Researcher: The target is a bacterial DUF1016 N-terminal domain-containing protein, and the binder is a nanobody.

Target: MKKDDITALYTPDFIQEIKRIVTNARQKAYAAINSAMVEAYWQMGKRIVEQEQQGKDRADYGSQLLKSLSKELTAEFGKGFPVNSLYYFRQFYLAFPEKLPTAWGILTCHITSVC

Starting design: QVQLVETGGGLVQAGGSLRLSCVASGGTDRIFITGWFRQAPGKERDFVAGIFLYMPLIYYQDSVKGRFTISRDNAKNTVYLQMNSLKPEDTAVYYCKAGSDPKDDPFRVYTVWGRGTLVTVSS

A model of the two together, with the target as the first chain:
Amino acid sequence: MKKDDITALYTPDFIQEIKRIVTNARQKAYAAINSAMVEAYWQMGKRIVEQEQQGKDRADYGSQLLKSLSKELTAEFGKGFPVNSLYYFRQFYLAFPEKLPTAWGILTCHITSVC
Amino acid sequence: QVQLVETGGGLVQAGGSLRLSCVASGGTDRIFITGWFRQAPGKERDFVAGIFLYMPLIYYQDSVKGRFTISRDNAKNTVYLQMNSLKPEDTAVYYCKAGSDPKDDPFRVYTVWGRGTLVTVSS
């Protein structure tokens, strides 16, 4: 059956509006996931740096920390946490220690004032 | 030592567009991240957008998503912020910031700020 025969029930505008709703929802979901992962990477970097301070007096502690952490995360979550990525999460936090504009995380706390 | 210069600020009516440029010079091969921040009068400097140079990752503050686009031209050592659909609340001094690491001490990070460029959005 041709698409034109179906449009007797509705116009092409209806189909395009439904497609737009689906496309917009998918784009929002992707953007939300990306924002959450950037926040996670910054927080991981922050925690890695804090952990390094506890082992600062030991040679190679930072390097050994990243290798061990990469092994643990790979075992739990699979590929995606090679040492080089963890290094750049650390570098991310050190470069931008100012509050990330994680607007929904920060605003949620400040808005309620009853954290 | 890396230096950053912002250009492209100015006065624009609400709904208008501006493109900011952040031109880097000196030691630019070690820059791994560049970000845009803004400071409205009486407010603290706030993150706007960031771009990683060694990972395919771009991040925006929620209030600018869909309106602002960060991009880069490595040949020109320039990071851009395209600002569309501007609102009066976007009025601020816009600063770029870069993070770089020295080759001989990769656990060290150097950062540098630009001087800032004023963006004024009138209603």
């Amino acid at each position: 059956m041709k698409k034109d025969d179906i449009t007797a029930l509705y116009t092409p505008d209806f189909i395009q509006e439904i497609k737009r709703i689906v496309t917009n929802a998918r784009q929002k979901a992707y953007a939300a996931i990306n924002s959450a992962m950037v926040e996670a990477y910054w927080q991981m970097g922050k925690r890695i740096v804090e952990q390094e301070q506890q082992g600062k007096d030991r040679a190679d502690y930072g390097s050994q920390l990243l290798k061990s952490l990469s092994k643990e995360l790979t075992a739990e979550f699979g590929k995606g946490f090679p040492v080089n990525s963890l290094y750049y999460f650390r570098q991310f936090y050190l470069a931008f220690p100012e509050k990330l504009p994680t607007a929904w995380g920060i605003l949620t706390c400040h808005i309620t004032s009853v954290c | 030592q890396v230096q950053l210069v912002e250009t492209g600020g100015g006065l624009v009516q609400a709904g208008g567009s501006l493109r900011l440029s952040c031109v880097a010079s000196g030691g630019t091969d070690r820059i791994f991240i560049t970000g845009w921040f803004r400071q409205a009068p009486g407010k603290e400097r706030d993150f706007v957008a960031g771009i990683f140079l060694y990972m395919p990752l771009i991040y925006y503050q929620d209030s600018v998503k869909g309106r602002f686009t960060i991009s880069r031209d490595n040949a020109k050592n320039t990071v851009y912020l395209q600002m569309n659909s501007l609102k009066p609340e976007d009025t601020a001094v816009y600063y770029c910031k870069a993070g770089s690491d020295p080759k001989d001490d990769p656990f060290r990070v150097y950062t540098v700020w630009g001087r800032g460029t004023l963006v004024t959005v009138s209603s």

How does it sit?

Modeller: All structures and binding effects here are computed estimates, untested by experiment. With each chain numbered sequentially, CDR1 and framework residues cover the target's Phe92, Ala95 and Phe96. CDR2 lies against its Val38, Tyr41 and Tyr88, and CDR3 runs past its Tyr87, Arg90 and Gln91. Edited residues always belong to the binder and their partners to the target. The parent sequence is the best design so far.

Researcher: The first trial changes isoleucine 33 to glutamate, leucine 57 to lysine, aspartate 101 to threonine and threonine 111 to asparagine. Ile33 touches Phe92 and Phe96, Leu57 touches Val38 and Tyr41, Asp101 hydrogen-bonds to Tyr87, and Thr111 meets Ala95.

Modeller: The predicted loss is large, with no reliable placement of the binder. Putting charges against hydrophobic patches is probably costly.

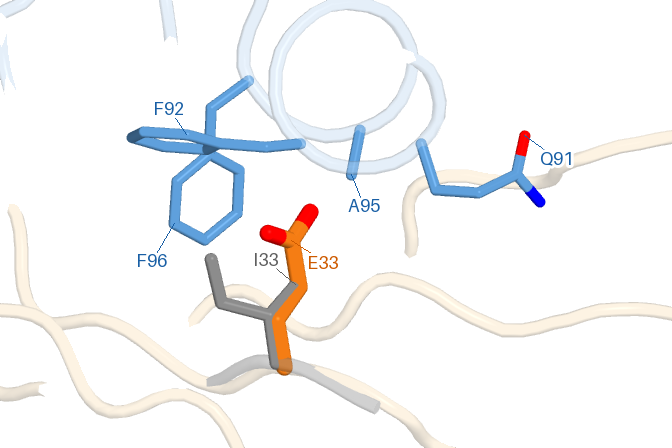
Isoleucine 33 to glutamate, overlaid on the parent's pose near Phe92 and Phe96, with the old side chain gray, the new orange and target residues blue. The close-ups each come from a single predicted structure, whose polar contacts are dashed; the text follows the consensus of the predictions, so the two can differ.

Researcher: What about tyrosine 54 to arginine, phenylalanine 107 to leucine, arginine 108 to leucine and threonine 111 to serine? Tyr54 rests on Tyr88, Phe107 on Gly62, Leu66 and Arg90, and Thr111 on Ala95; Arg108 grazes Gln91.

Modeller: That comes out behind in the prediction. Arg54 hydrogen-bonds to Tyr88, but Leu107 only brushes Arg90 and Ser111 hardly reaches Ala95. The smaller side chains may leave gaps.

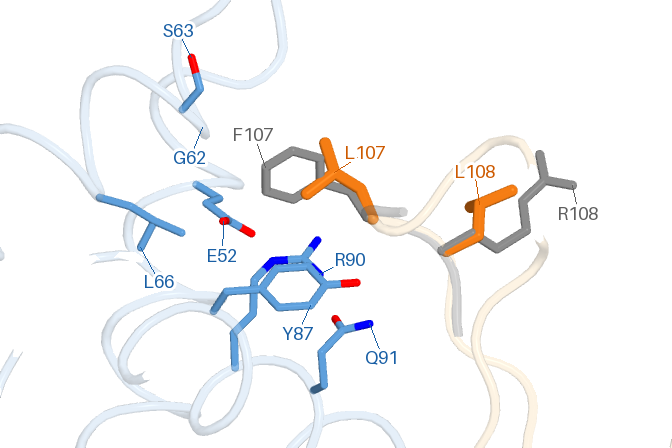
Phenylalanine 107 to leucine and arginine 108 to leucine, near Leu66, Arg90 and Gln91.

Researcher: And leucine 53 to serine, serine 100 to alanine, aspartate 101 to proline and lysine 103 to proline? Only Asp101 has a steady partner, Tyr87.

Modeller: These are predicted to be strongly deleterious, and the pose becomes uncertain. Proline cannot supply aspartate's hydrogen bond and may distort CDR3.

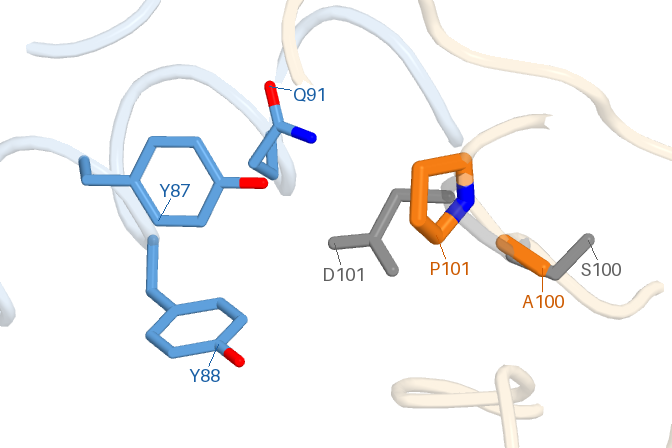
Aspartate 101 to proline and serine 100 to alanine, overlaid on the parent's pose near Tyr87 and Gln91.

Researcher: Take glycine 35 to phenylalanine, phenylalanine 52 to aspartate, tyrosine 54 to leucine and leucine 57 to phenylalanine. The old residues respectively skim Phe96, contact Phe92, contact Tyr88, and cover Val38 and Tyr41.

Modeller: The variant falls far behind in the prediction, without a dependable pose. Asp52 would bring charge to an aromatic surface, and Phe35 may lack room.

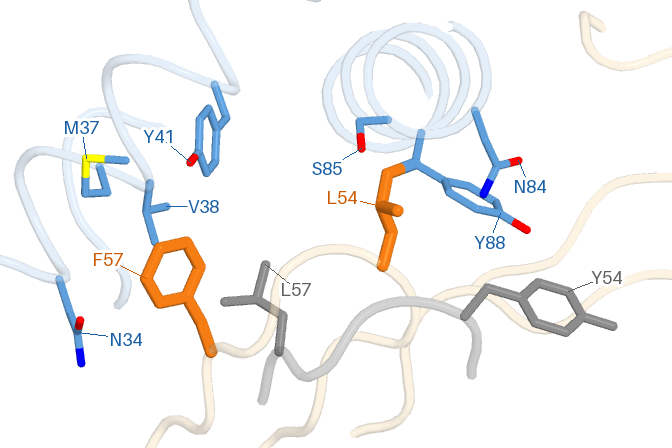
Leucine 57 to phenylalanine and tyrosine 54 to leucine, near Val38, Tyr41 and Tyr88.

Researcher: How about phenylalanine 32 to tryptophan, leucine 57 to methionine and proline 106 to arginine? Phe32 touches Tyr88, Gln91 and Ala95, Leu57 touches Val38 and Tyr41, and Pro106's backbone bonds to Tyr87 and Gln91.

Modeller: Together they are predicted to destabilize the complex. Trp32 adds Phe92 and Met57 keeps leucine's partners. Arg106 bonds through its backbone to the target's Arg90, bringing positive charges close, which may cause repulsion in this arrangement.

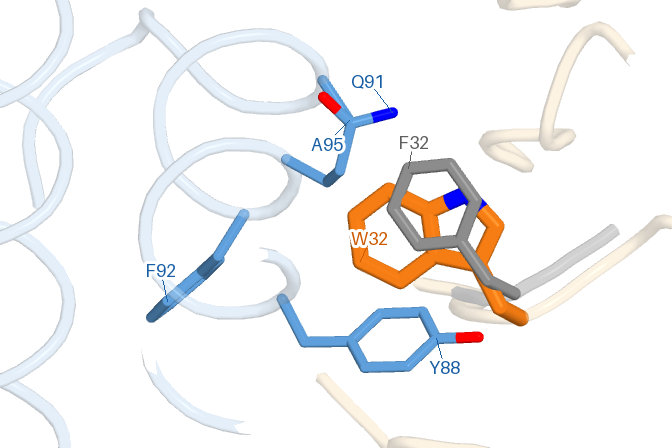
Phenylalanine 32 to tryptophan, beside Tyr88, Gln91, Phe92 and Ala95.

Researcher: Suppose leucine 57 to methionine and proline 106 to arginine come with isoleucine 58 to threonine instead. Ile58's backbone bonds to Asn34.

Modeller: This is a predicted gain and becomes the parent sequence. Met57 and Thr58 preserve the old contacts. Arg106 now lies against Tyr87 and bonds to it through the backbone, while the binder's Asp101 and Arg108 gain hydrogen bonds to Gln91. An aromatic neighbour probably suits arginine better than a like charge, though no edit is isolated.

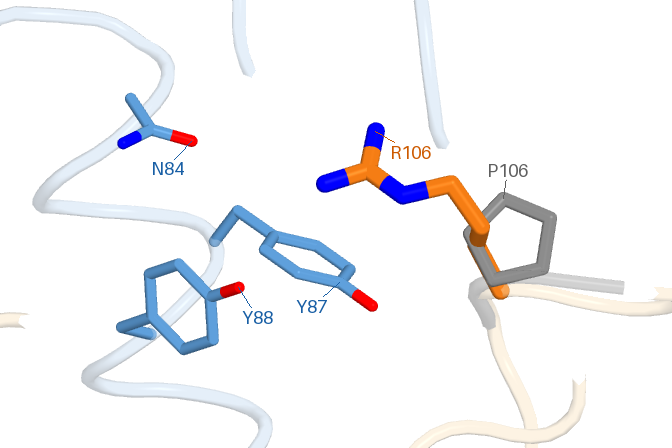
Proline 106 to arginine, near Asn84, Tyr87 and Tyr88.

Researcher: Next come phenylalanine 32 to aspartate, threonine 34 to proline, aspartate 101 to tyrosine and phenylalanine 107 to tyrosine. Phe32 covers Tyr88, Gln91 and Ala95, Thr34 grazes Phe96, Asp101 bonds to Tyr87 and Gln91, and Phe107 touches Gly62 and Arg90.

Modeller: A large predicted loss follows, with no trustworthy pose. Asp32 gives up aromatic packing, and Pro34 could disturb the nanobody's backbone.

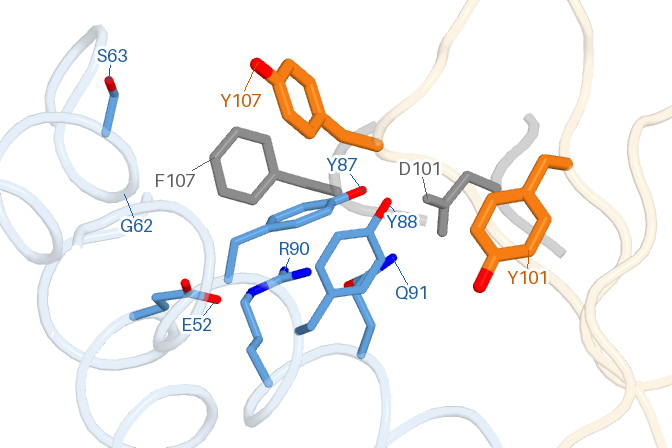
Phenylalanine 107 to tyrosine and aspartate 101 to tyrosine, overlaid on the parent's pose near Tyr87, Arg90 and Gln91.

Researcher: What of methionine 55 to leucine, lysine 97 to arginine and arginine 106 to valine? Met55 touches Phe89 and Arg106 Tyr87. Lys97 bonds to Ala95's backbone, rests on Phe96 and forms a salt bridge with Glu98.

Modeller: It comes out far behind in the prediction. The pose shifts: Arg97 exchanges lysine's partners for Trp104, Val106 moves to Arg90, and framework contacts with Phe96 and Glu98 are lost. Leu55 adds Ser85 and Tyr88. Arginine keeps the charge, but its broader tip may not fit lysine's place.

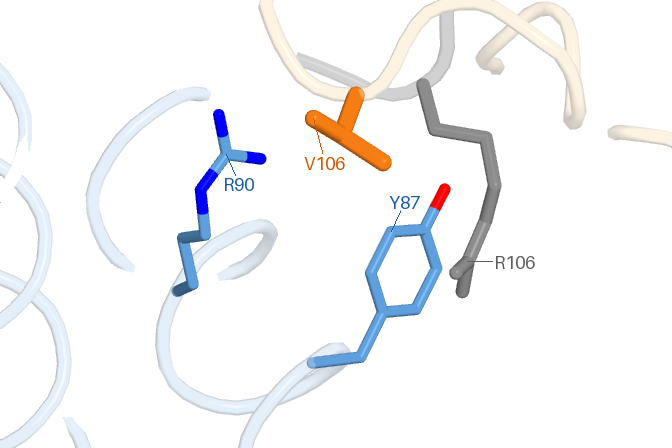
Arginine 106 to valine near Tyr87 and Arg90, with the old binder overlaid on the new pose.

Researcher: Consider aspartate 101 to glutamate, arginine 106 to proline and arginine 108 to tyrosine. Asp101 bonds to Tyr87 and Gln91; the arginines' backbones bond to Tyr87 and Gln91 respectively.

Modeller: The set is predicted to be deleterious. Glu101 keeps aspartate's hydrogen bonds and Pro106 bonds to the same partners, but Tyr108 scarcely meets Gln91 and the binder's Phe37 leaves Glu98. Those losses may contribute.

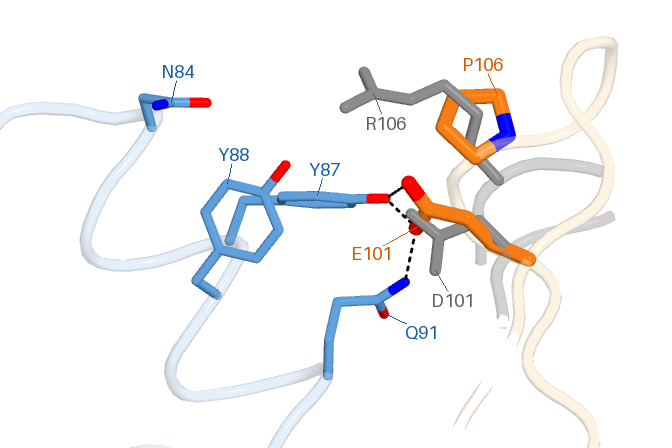
Arginine 106 to proline and aspartate 101 to glutamate, near Tyr87, Tyr88 and Gln91.

Researcher: And tyrosine 59 to phenylalanine, aspartate 101 to proline and phenylalanine 107 to isoleucine? Tyr59 touches Ser35, Val38 and Lys99 and hydrogen-bonds to Glu39. Asp101 holds Tyr87 and Gln91; Phe107 covers Gly62 and Arg90.

Modeller: That is a predicted loss. Phe59 settles among Val38, Phe92, Phe96 and Trp104, but Pro101 loses the hydrogen bonds and Ile107 retains only a backbone bond to Arg90. A looser CDR3 is the likely cost.

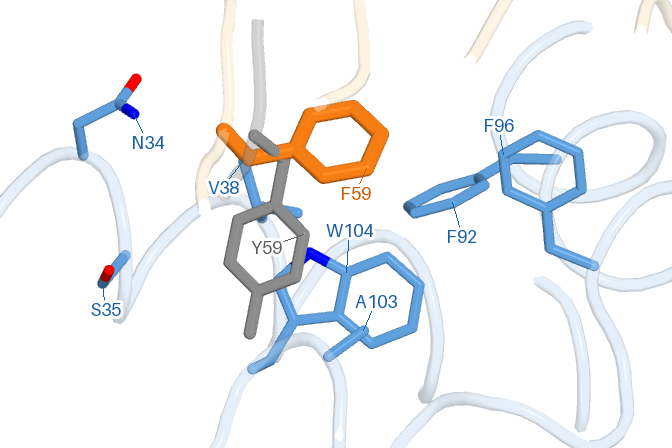
Tyrosine 59 to phenylalanine, near Val38, Phe92, Phe96 and Trp104.

Researcher: Now tyrosine 59 to phenylalanine comes with phenylalanine 32 to tryptophan and arginine 108 to serine. Phe32 still covers Tyr88, Gln91 and Ala95, and Arg108's backbone bonds to Gln91.

Modeller: These are predicted to stabilize the complex and enter the parent sequence. Trp32 adds Phe92, Phe59 meets Val38, Phe92 and Phe96, and Ser108 keeps the backbone bond, although the binder's Asp101 releases Gln91. Fuller hydrophobic packing probably helps. Both aromatic edits also appear in predicted losses, so context matters.

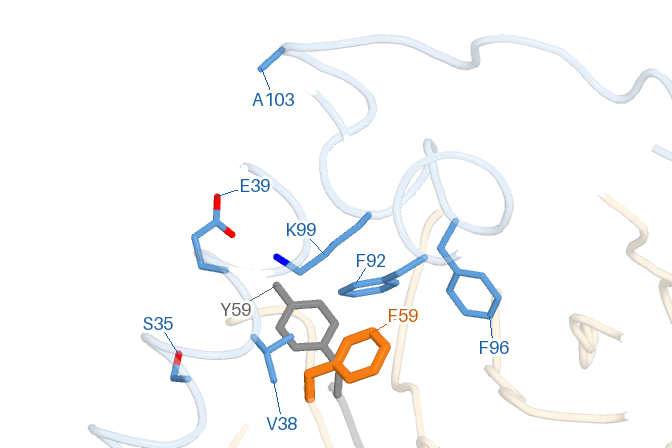
Tyrosine 59 to phenylalanine, near Val38, Glu39, Phe92 and Phe96.

Researcher: What about methionine 57 to glutamine, phenylalanine 107 to tryptophan, tyrosine 110 to valine and threonine 111 to valine? Met57 touches Asn34, Val38 and Tyr41, Phe107 spans Gly62, Ser63, Leu66 and Arg90, and Thr111 meets Ala95. Tyr110 has no steady partner.

Modeller: The combination comes out ahead in the prediction and is carried forward. Gln57 adds a hydrogen bond to Tyr41, which the binder's Phe52 and Met55 now also touch. Trp107 extends to Tyr87, Val111 stays on Ala95, and Val110 has no lasting contact. The larger ring and the amide plausibly both contribute.

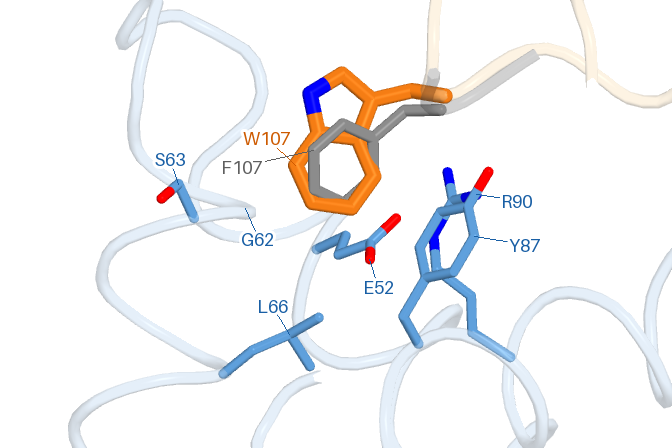
Phenylalanine 107 to tryptophan, among Gly62, Ser63, Leu66, Tyr87 and Arg90.

Researcher: Take tryptophan 32 to tyrosine, isoleucine 33 to serine, glycine 35 to aspartate and arginine 106 to glutamine. Trp32 and Ile33 share Phe92, Ile33 and, faintly, Gly35 touch Phe96, and Arg106 lies on Tyr87.

Modeller: The prediction puts this far behind, with the placement unresolved. Making CDR1 more polar probably mismatches the target's phenylalanines.

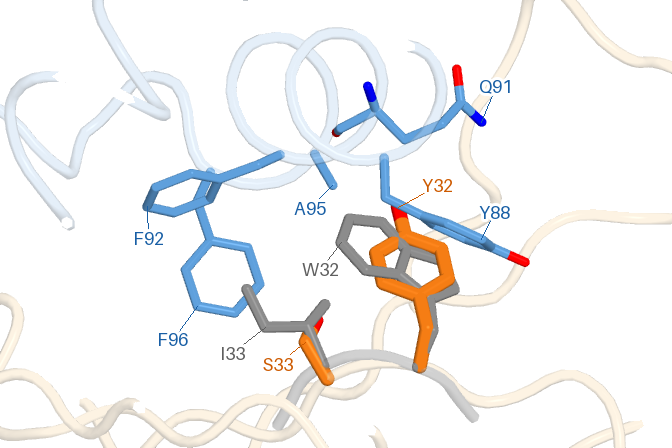
Tryptophan 32 to tyrosine and isoleucine 33 to serine, overlaid on the parent's pose near Phe92 and Phe96.

Researcher: And tyrosine 54 to isoleucine, phenylalanine 59 to tyrosine and arginine 106 to phenylalanine? Tyr54 touches Tyr88, Phe59 touches Val38, Phe92 and Lys99, and Arg106 touches Tyr87.

Modeller: They are predicted to destabilize the complex greatly. No convincing pose emerges, so contacts cannot explain it; Tyr59 itself is accommodated in earlier parents.

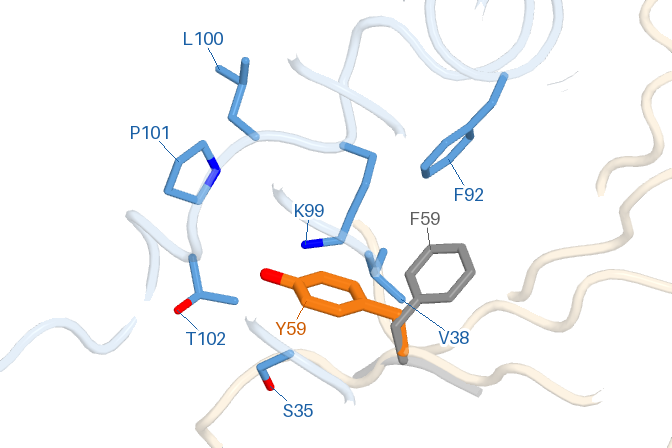
Phenylalanine 59 to tyrosine, overlaid on the parent's pose near Val38, Phe92 and Lys99.

Researcher: How about glutamine 57 to methionine, aspartate 101 to proline and tryptophan 107 to leucine? Gln57 bonds to Tyr41, Asp101 now bonds to Tyr88, and Trp107 reaches from Gly62 to Arg90.

Modeller: The predicted loss is large. Met57 and Pro101 lack those hydrogen bonds, Leu107 keeps just a backbone bond to Arg90, and the binder's Phe52 and Met55 leave Tyr41. Both loops appear to loosen.

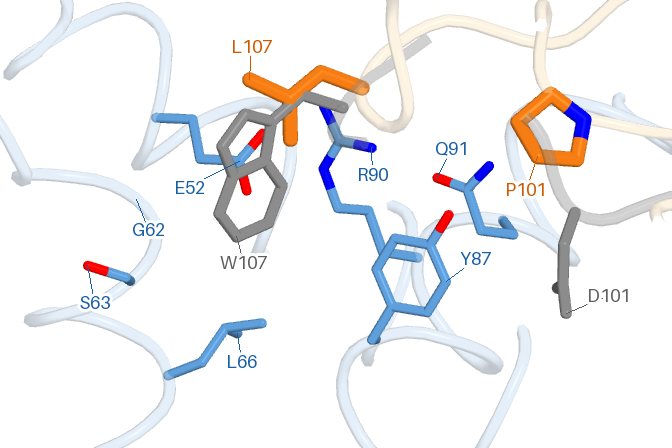
Tryptophan 107 to leucine and aspartate 101 to proline, near Leu66, Tyr87 and Arg90.

Researcher: Consider isoleucine 33 to threonine, tyrosine 54 to lysine and aspartate 101 to glutamate. Ile33 touches Phe92 and Phe96; the others meet Tyr88.

Modeller: This comes out behind in the prediction. Lys54 and Glu101 still engage Tyr88, but Thr33 loses Phe92 and the binder's Phe52 leaves Val38. Thinner hydrophobic packing may be responsible.

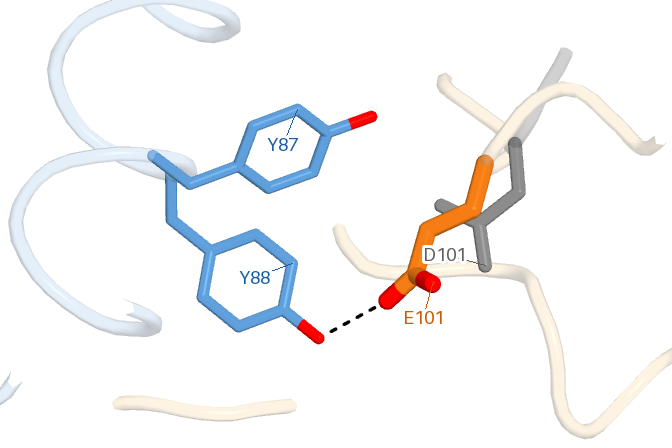
Aspartate 101 to glutamate, beside Tyr87 and Tyr88.

Researcher: What of tryptophan 32 to valine, glutamine 57 to tryptophan and proline 102 to leucine? Trp32 covers Tyr88, Gln91, Phe92 and Ala95, Gln57 touches Asn34, Val38 and Tyr41, and Pro102 grazes Tyr87 and Gln91.

Modeller: They are predicted to be strongly deleterious. Val32 retains only Tyr88, Trp57 lies on Tyr41 and Phe89 without the hydrogen bond, and Leu102 has no steady partner. Valine seems too small, while tryptophan may displace neighbouring CDR2 residues.

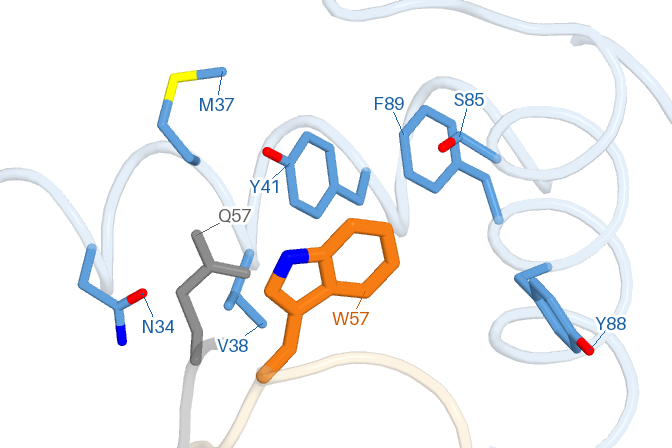
Glutamine 57 to tryptophan, near Val38, Tyr41 and Phe89.

Researcher: Which design is best overall, and what does this target want?

Modeller: The twelfth trial's design, which comes out far ahead of the start in the prediction, with a confidently modelled interface.

Final design: QVQLVETGGGLVQAGGSLRLSCVASGGTDRIWITGWFRQAPGKERDFVAGIFLYMPQTFYQDSVKGRFTISRDNAKNTVYLQMNSLKPEDTAVYYCKAGSDPKDDRWSVVVVWGRGTLVTVSS

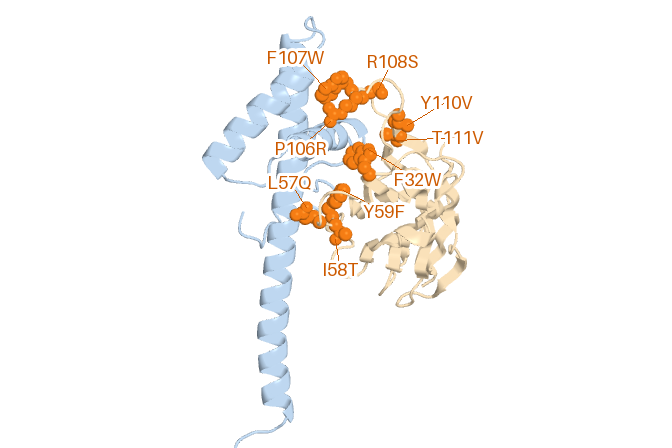
The final complex, with the target pale blue, the binder pale orange and side chains differing from the start as orange spheres.

Modeller: Edits come in groups, so individual preferences are inferences. The predictions favor hydrophobic cover for the target's Phe92, Ala95 and Phe96, shared among the binder's Trp32, Ile33, Phe37, Phe47, Phe52 and Phe59. They favor a large aromatic at binder position 107 against the target's Leu66, Tyr87 and Arg90, and tyrosine at 54 against its Tyr88.

Polar groups are favored where they have partners: the binder's Gln57 with Tyr41, Lys97 with Glu98, Asp101 with Tyr88, and the CDR3 backbone with Tyr87, Arg90 and Gln91. The predictions argue against charged or small side chains at binder positions 32 and 33, aspartate at 52, proline at 101, and leucine or isoleucine at 107.